Nanobody substitutions against a ribonuclease P protein

The target was the ribonuclease P protein component from Derxia.

Target sequence: MKRVCALVGPTAFSAVMKRRRAGGSSHFDLFVLAASDRLVIESDTAVPPDWRLGCVIGRKAVRRAVDRNLARRIVREALRAAIDRGLKPGDYVFRARRELGPDSVKARKGPDRASFRRAMREEVDQLLVRHCRVSAPAAVAG

Starting nanobody, numbered sequentially along the chain: QVQLQESGGGLVQAGGSLRLSCAASGNIFRDYPMGWYRQAPGKEREFVAAINKSGNTLYADSVKGRFTISRDNAKNTVYLQMNSLKPEDTAVYYCASGFRRYWGQGTQVTVSS

The two are predicted to dock like this:
Amino acid sequence: MKRVCALVGPTAFSAVMKRRRAGGSSHFDLFVLAASDRLVIESDTAVPPDWRLGCVIGRKAVRRAVDRNLARRIVREALRAAIDRGLKPGDYVFRARRELGPDSVKARKGPDRASFRRAMREEVDQLLVRHCRVSAPAAVAG
Amino acid sequence: QVQLQESGGGLVQAGGSLRLSCAASGNIFRDYPMGWYRQAPGKEREFVAAINKSGNTLYADSVKGRFTISRDNAKNTVYLQMNSLKPEDTAVYYCASGFRRYWGQGTQVTVSS
């Protein structure tokens, strides 16, 4: 069973986020530490999971808790789907951009929730596409 | 089938050198850091050295300055150059990938006094 584990602790986040930004969208920045670039950390005596996910979604970027929780859920669901499409093992950190923050939410206070969810999910899917290996059956079908 | 295959083990006098090689399947070599562990009789398997895809390395304190890990991406091969060998380096040496995730069968290194 393929699992997405949480990226835990400031050292783990720092190791990923010190790298050059892997991509950006309207609502997110993506940082990636490929599993192939991991090194053994003194406090990590277990086998690291293939996929770890971190989210940096603070109140300054996304004012309402319901919106922060929605964003985290969309990111996790998108990552799980990307794993099925051949996402390369590694640590993935999504950081909410200021455009998801108070001005973005306030200016859009009437938008369809379903439309917002779909747009956000599409962004995350697009950010992950280049980190998936092409599966022969899926790539051919696709 | 076999995903990691060690070679280069043998008998050597103290002070001598050996070079171990590990051939890896392309997907393993591509996706995970590579490393070496060793296990002496009656002891637990211990970390020796690791190298990530970018070439950054990590060594156990007991081998720093004497052992060098390296990789050849064209051949999907990782090496362990072992210099200034001591009798306490006697062990079965295992190639590993993803830290403790994938293992070779091991190769015996014996250092005589």

Every structure and binding outcome here came from a computed prediction, and none was measured.

Step 1 combined I51L and N52R, and predicted binding weakened sharply. In the starting binder's CDR2, Ile51 only grazed target Leu39, whereas Asn52 lay against target Asp37 and hydrogen-bonded to its backbone. The variant could not be placed reliably on the target. Asn52 had more to lose, but this pair alone could not separate the two effects. The starting design remained the baseline.

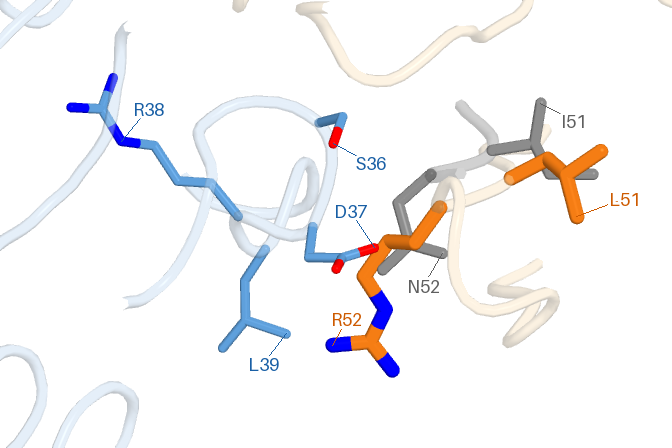
I51L and N52R near target Asp37 and Leu39, with old side chains in gray, new ones in orange and target residues in blue. Here and below, any dashes link polar atoms that lie close in one sampled model; a bond that most other predictions lack is treated as absent in the text.

In step 2, N52R alone was predicted to weaken binding severely. Again no dependable complex emerged, so this substitution was enough to do the damage. Arginine might look attractive beside the target's acidic Asp37, but Asn52 had bonded to the backbone there, and a long charged side chain probably could not reproduce the short amide's geometry. The baseline stayed put.

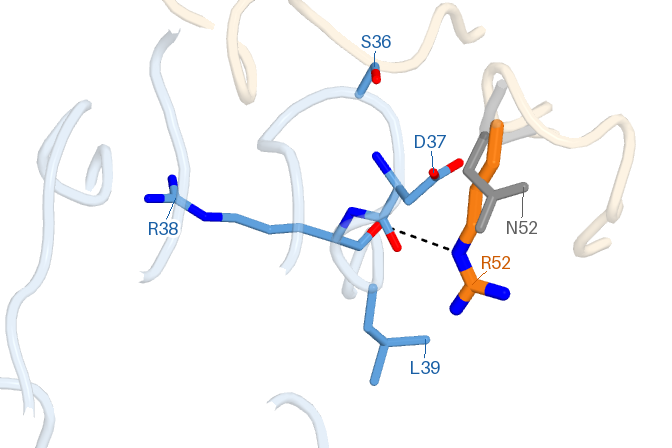
N52R beside target residues Ser36 through Leu39.

Step 3 paired L58K with R101K, and the prediction, in a word, was better. Binder Leu58 had rested on target Val40, while Lys58 rested on Leu39. In CDR3, Lys101 preserved the arginine's contact with target Val47 and its salt bridge to Asp50, and binder Tyr32 gained a contact with target Ala35. Lysine offers both a hydrocarbon stem for packing and a positive tip, which plausibly suited these sites, though neither substitution could be credited separately. Both entered the baseline.

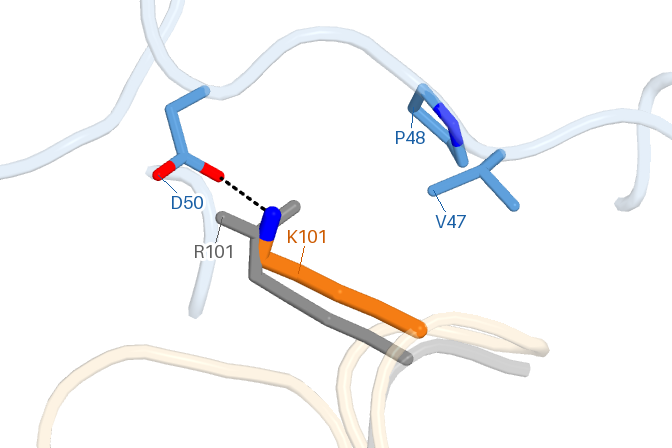
R101K with target Val47, Pro48 and Asp50.

Step 4 tried D31A with K101S, and predicted affinity fell steeply. Binder Asp31 had formed a salt bridge with target Arg133, touched Pro89 and shared a backbone hydrogen bond with Ser36, while binder Lys101 had paired with target Asp50. The variant had no trustworthy pose. Removing the charges behind both salt bridges was a likely cause, and the pair was dropped.

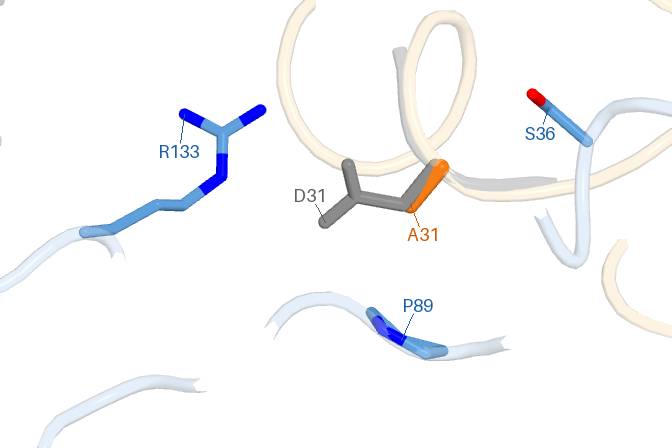
D31A with target Ser36, Pro89 and Arg133.

In step 5, the binder bearing K58H was expected to engage the target about as tightly as the baseline. His58 leaned on target Leu39 just as the lysine had, and binder Pro33 picked up a contact with target Arg38 to no evident benefit. Since histidine is mostly neutral, a full positive charge seemed unnecessary here. Lys58 was retained.

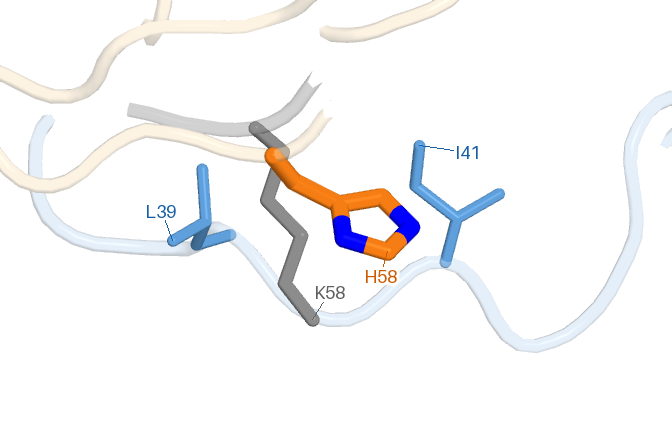
K58H near target Leu39 and Ile41.

Introduced together in step 6, P33S and G98Y greatly impaired modelled binding. Binder Pro33 had sat against target Ser36, whereas Ser33 hydrogen-bonded to the backbones of target Ala35 and Arg38. Gly98 had scarcely reached target Pro48, and Tyr98 now pressed on target Arg38 and Val40. Nearby, binder Phe47 traded target Ile41 for Val40, and target Leu39 lost binder Phe99 while gaining Asn52. The bulky tyrosine may have disturbed the existing hydrophobic packing, though it was not tested alone. Neither substitution was kept.

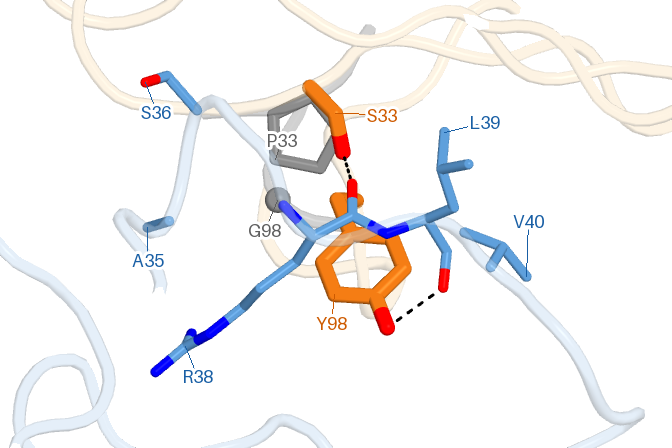
P33S and G98Y with target Ala35, Ser36, Arg38, Leu39 and Val40.

With S54N in step 7, predicted binding weakened. Binder Ser54 had hydrogen-bonded to target Asp37 through both its backbone and its hydroxyl, and Asn54 kept only the side-chain bond. A small hydroxyl probably let the loop sit close enough for its backbone to join in, which the longer amide did not. Serine stayed.

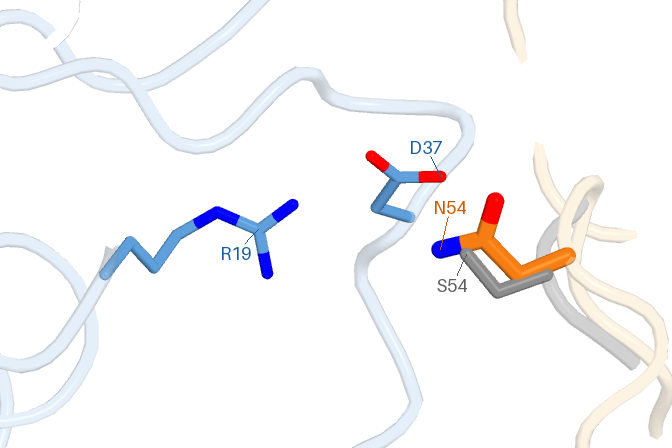
S54N with target Arg19 and Asp37.

In step 8, P33N was predicted to strengthen binding. In place of the proline's contact with target Ser36, Asn33 made a backbone-to-backbone hydrogen bond with target Ala35 and also bonded to the backbone of Arg38. Proline has neither a backbone NH nor a polar side chain, so supplying them likely helped CDR1 pair with this stretch. Ser33 had made the same bonds in step 6, which added to the suspicion of G98Y there. P33N was carried forward.

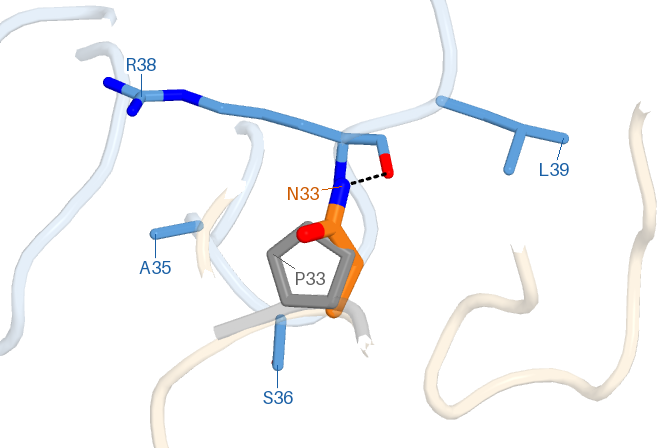
P33N with target Ala35, Ser36, Arg38 and Leu39.

Step 9 brought in K53S and S54F, and I would sum up the prediction as much worse. Binder Lys53 had lain against target Ser36, with a hydrogen bond between their backbones, and Ser54 had held target Asp37. No credible binding arrangement was found for the variant. Replacing a hydroxyl with a large nonpolar ring beside a carboxylate looked the likelier problem, although K53S could have contributed. Both were discarded.

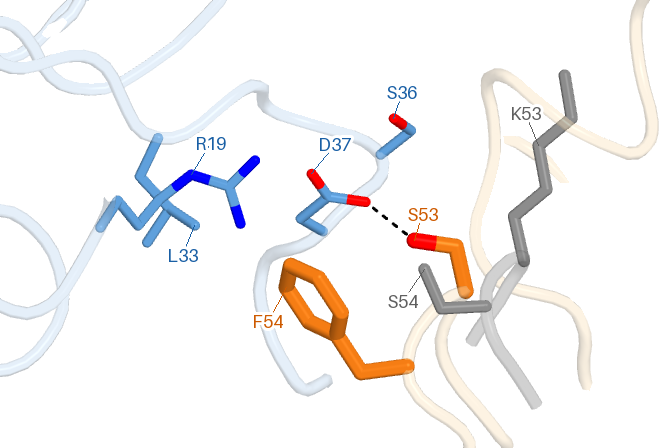
K53S and S54F with target Arg19, Leu33, Ser36 and Asp37.

In step 10, computed affinity for the variant with D31E and N52R went far down. Binder Glu31 kept the aspartate's interactions with target Ser36, Pro89 and Arg133. Arg52 still touched target Asp37 but lost the hydrogen bond to its backbone, and binder Phe47 came away from target Ile41. A new bond from the binder's Lys53 backbone to Asp37 did not compensate, nor did the separation of binder Arg30 from the similarly charged target Arg133. Given step 2, N52R was the probable cause. The baseline was unchanged.

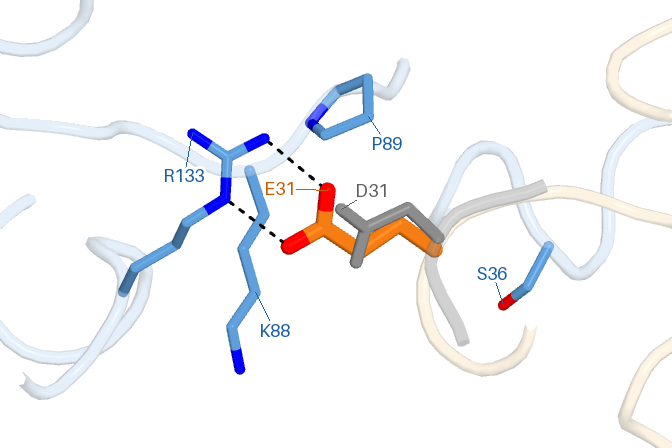
D31E with target Ser36, Lys88, Pro89 and Arg133.

The step 11 binder, bearing D31S and Y32H, was predicted to hold the target far less tightly than the baseline. Binder Asp31 had supplied the salt bridge to target Arg133, and Tyr32 had nestled against target Ala35, Asp50 and Pro89 while hydrogen-bonding to Asp50. The variant's placement was too uncertain to read contacts from. Serine lacks the charge and histidine lacks tyrosine's reach, so either could have mattered. Neither was adopted.

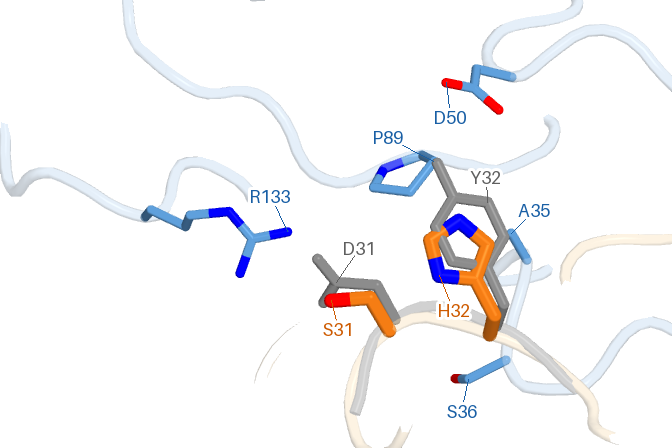
D31S and Y32H laid onto the earlier design's pose, with target Ala35, Ser36, Asp50, Pro89 and Arg133.

When N33W and F99D were introduced in step 12, they badly impaired predicted binding. Binder Asn33 had bonded to the target backbone at Ala35 and Arg38, and Phe99 had covered a largely hydrophobic target patch of Arg38, Leu39, Val40, Ile41 and Pro48. The variant gave no convincing complex. A carboxylate would be expected to suit that patch poorly, and tryptophan might have crowded the backbone pairing. The pair was set aside.

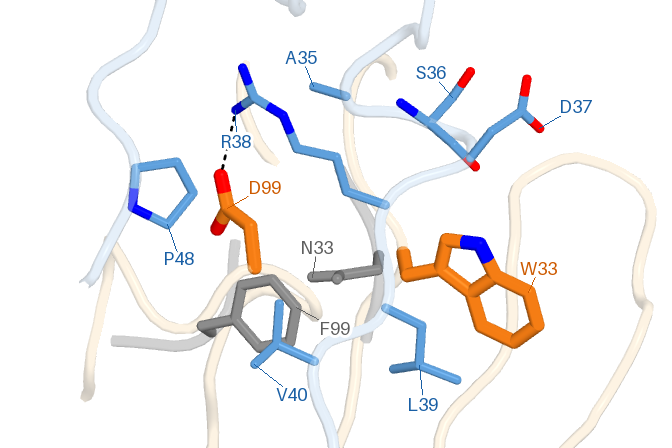
N33W and F99D with target residues Ala35 through Val40 and Pro48.

With S54T in step 13, modelled binding weakened drastically. Threonine retains a hydroxyl like the one binder Ser54 offered target Asp37, yet no reliable pose remained, so the contacts could not explain a loss this large. The extra methyl may have crowded the site or changed the loop's shape. Ser54 again stayed.

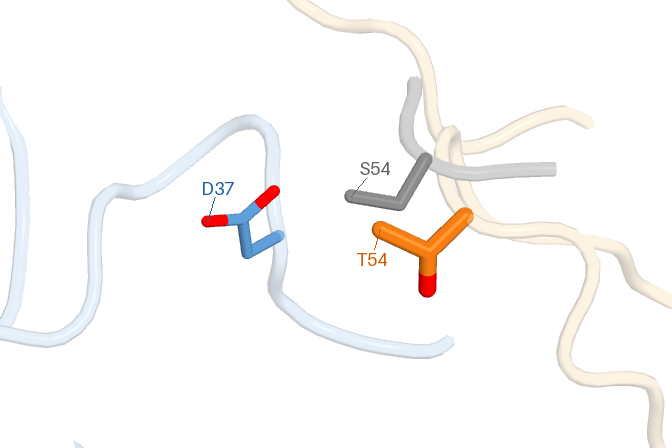
S54T beside target Asp37.

In step 14, Y32N with I51F was predicted to reduce binding greatly. Binder Tyr32 had contacted target Ala35, Asp50 and Pro89, while Ile51 had only brushed target Leu39. The variant could not be positioned with any certainty. Losing the aromatic ring and its hydroxyl was a plausible cause, but the larger Phe51 might also have distorted CDR2. The baseline stood.

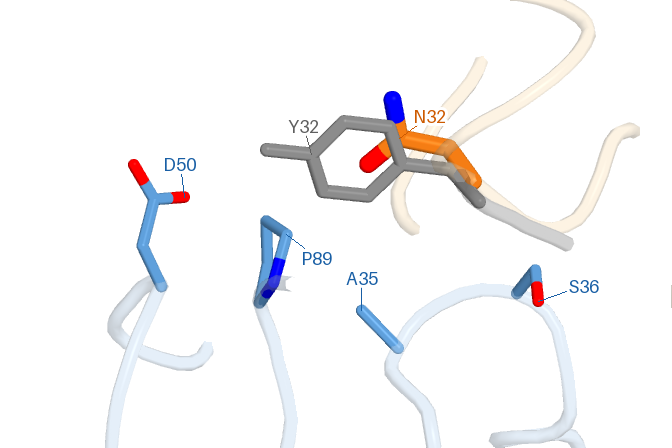
Y32N with target Ala35, Ser36, Asp50 and Pro89.

Step 15 combined D31E and K53N, and my one-word summary of the prediction would be better. Binder Glu31 preserved the backbone bond to target Ser36, the Pro89 contact and the Arg133 salt bridge, and now also packed against Arg133. Binder Arg30 no longer sat near that target arginine. Asn53 met target Ser36 just as the lysine had. Glutamate's extra reach and reduced repulsion between the arginines may have helped, but neither substitution was tested alone. Both were kept.

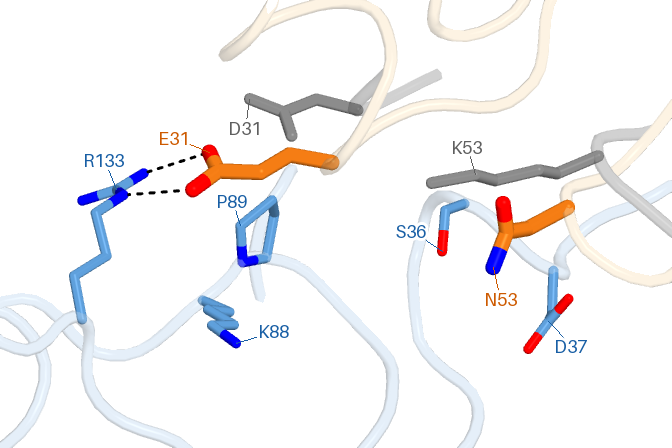
D31E and K53N with target Ser36, Asp37, Lys88, Pro89 and Arg133.

That made the step 15 design the best overall, carrying D31E, P33N, K53N, L58K and R101K. It was predicted to bind far better than the starting nanobody, and its interface was modelled with confidence.

Final sequence: QVQLQESGGGLVQAGGSLRLSCAASGNIFREYNMGWYRQAPGKEREFVAAINNSGNTKYADSVKGRFTISRDNAKNTVYLQMNSLKPEDTAVYYCASGFRKYWGQGTQVTVSS

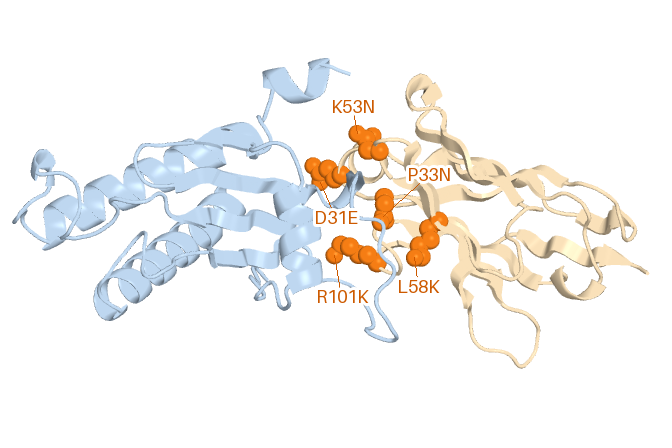
The final complex, with the target in pale blue, the binder in pale orange and side chains that differ from the start as orange spheres.

Taken together, the predictions favored a binder that hydrogen-bonded along the target backbone from Ala35 to Arg38 using compact polar residues. That meant asparagine over proline at binder position 33, asparagine at 52 and serine at 54. Position 53 bonded through its backbone and accommodated lysine or asparagine. Around this core, the favored designs had an acidic residue at 31 for target Arg133, a basic one at 101 for target Asp50, and Tyr32 against target Asp50 and Pro89. Binder Phe99 covered the target's hydrophobic Leu39 to Ile41 stretch, helped by framework Phe47, while position 58 took lysine or histidine about equally well.

The clearest things to avoid, according to the predictions, were arginine at binder position 52 and even modest enlargement of Ser54. On the less direct evidence of paired substitutions, they also disfavored removing the charges at 31 and 101, replacing Tyr32, putting bulky aromatics at 33 or 98, and placing an acid at 99.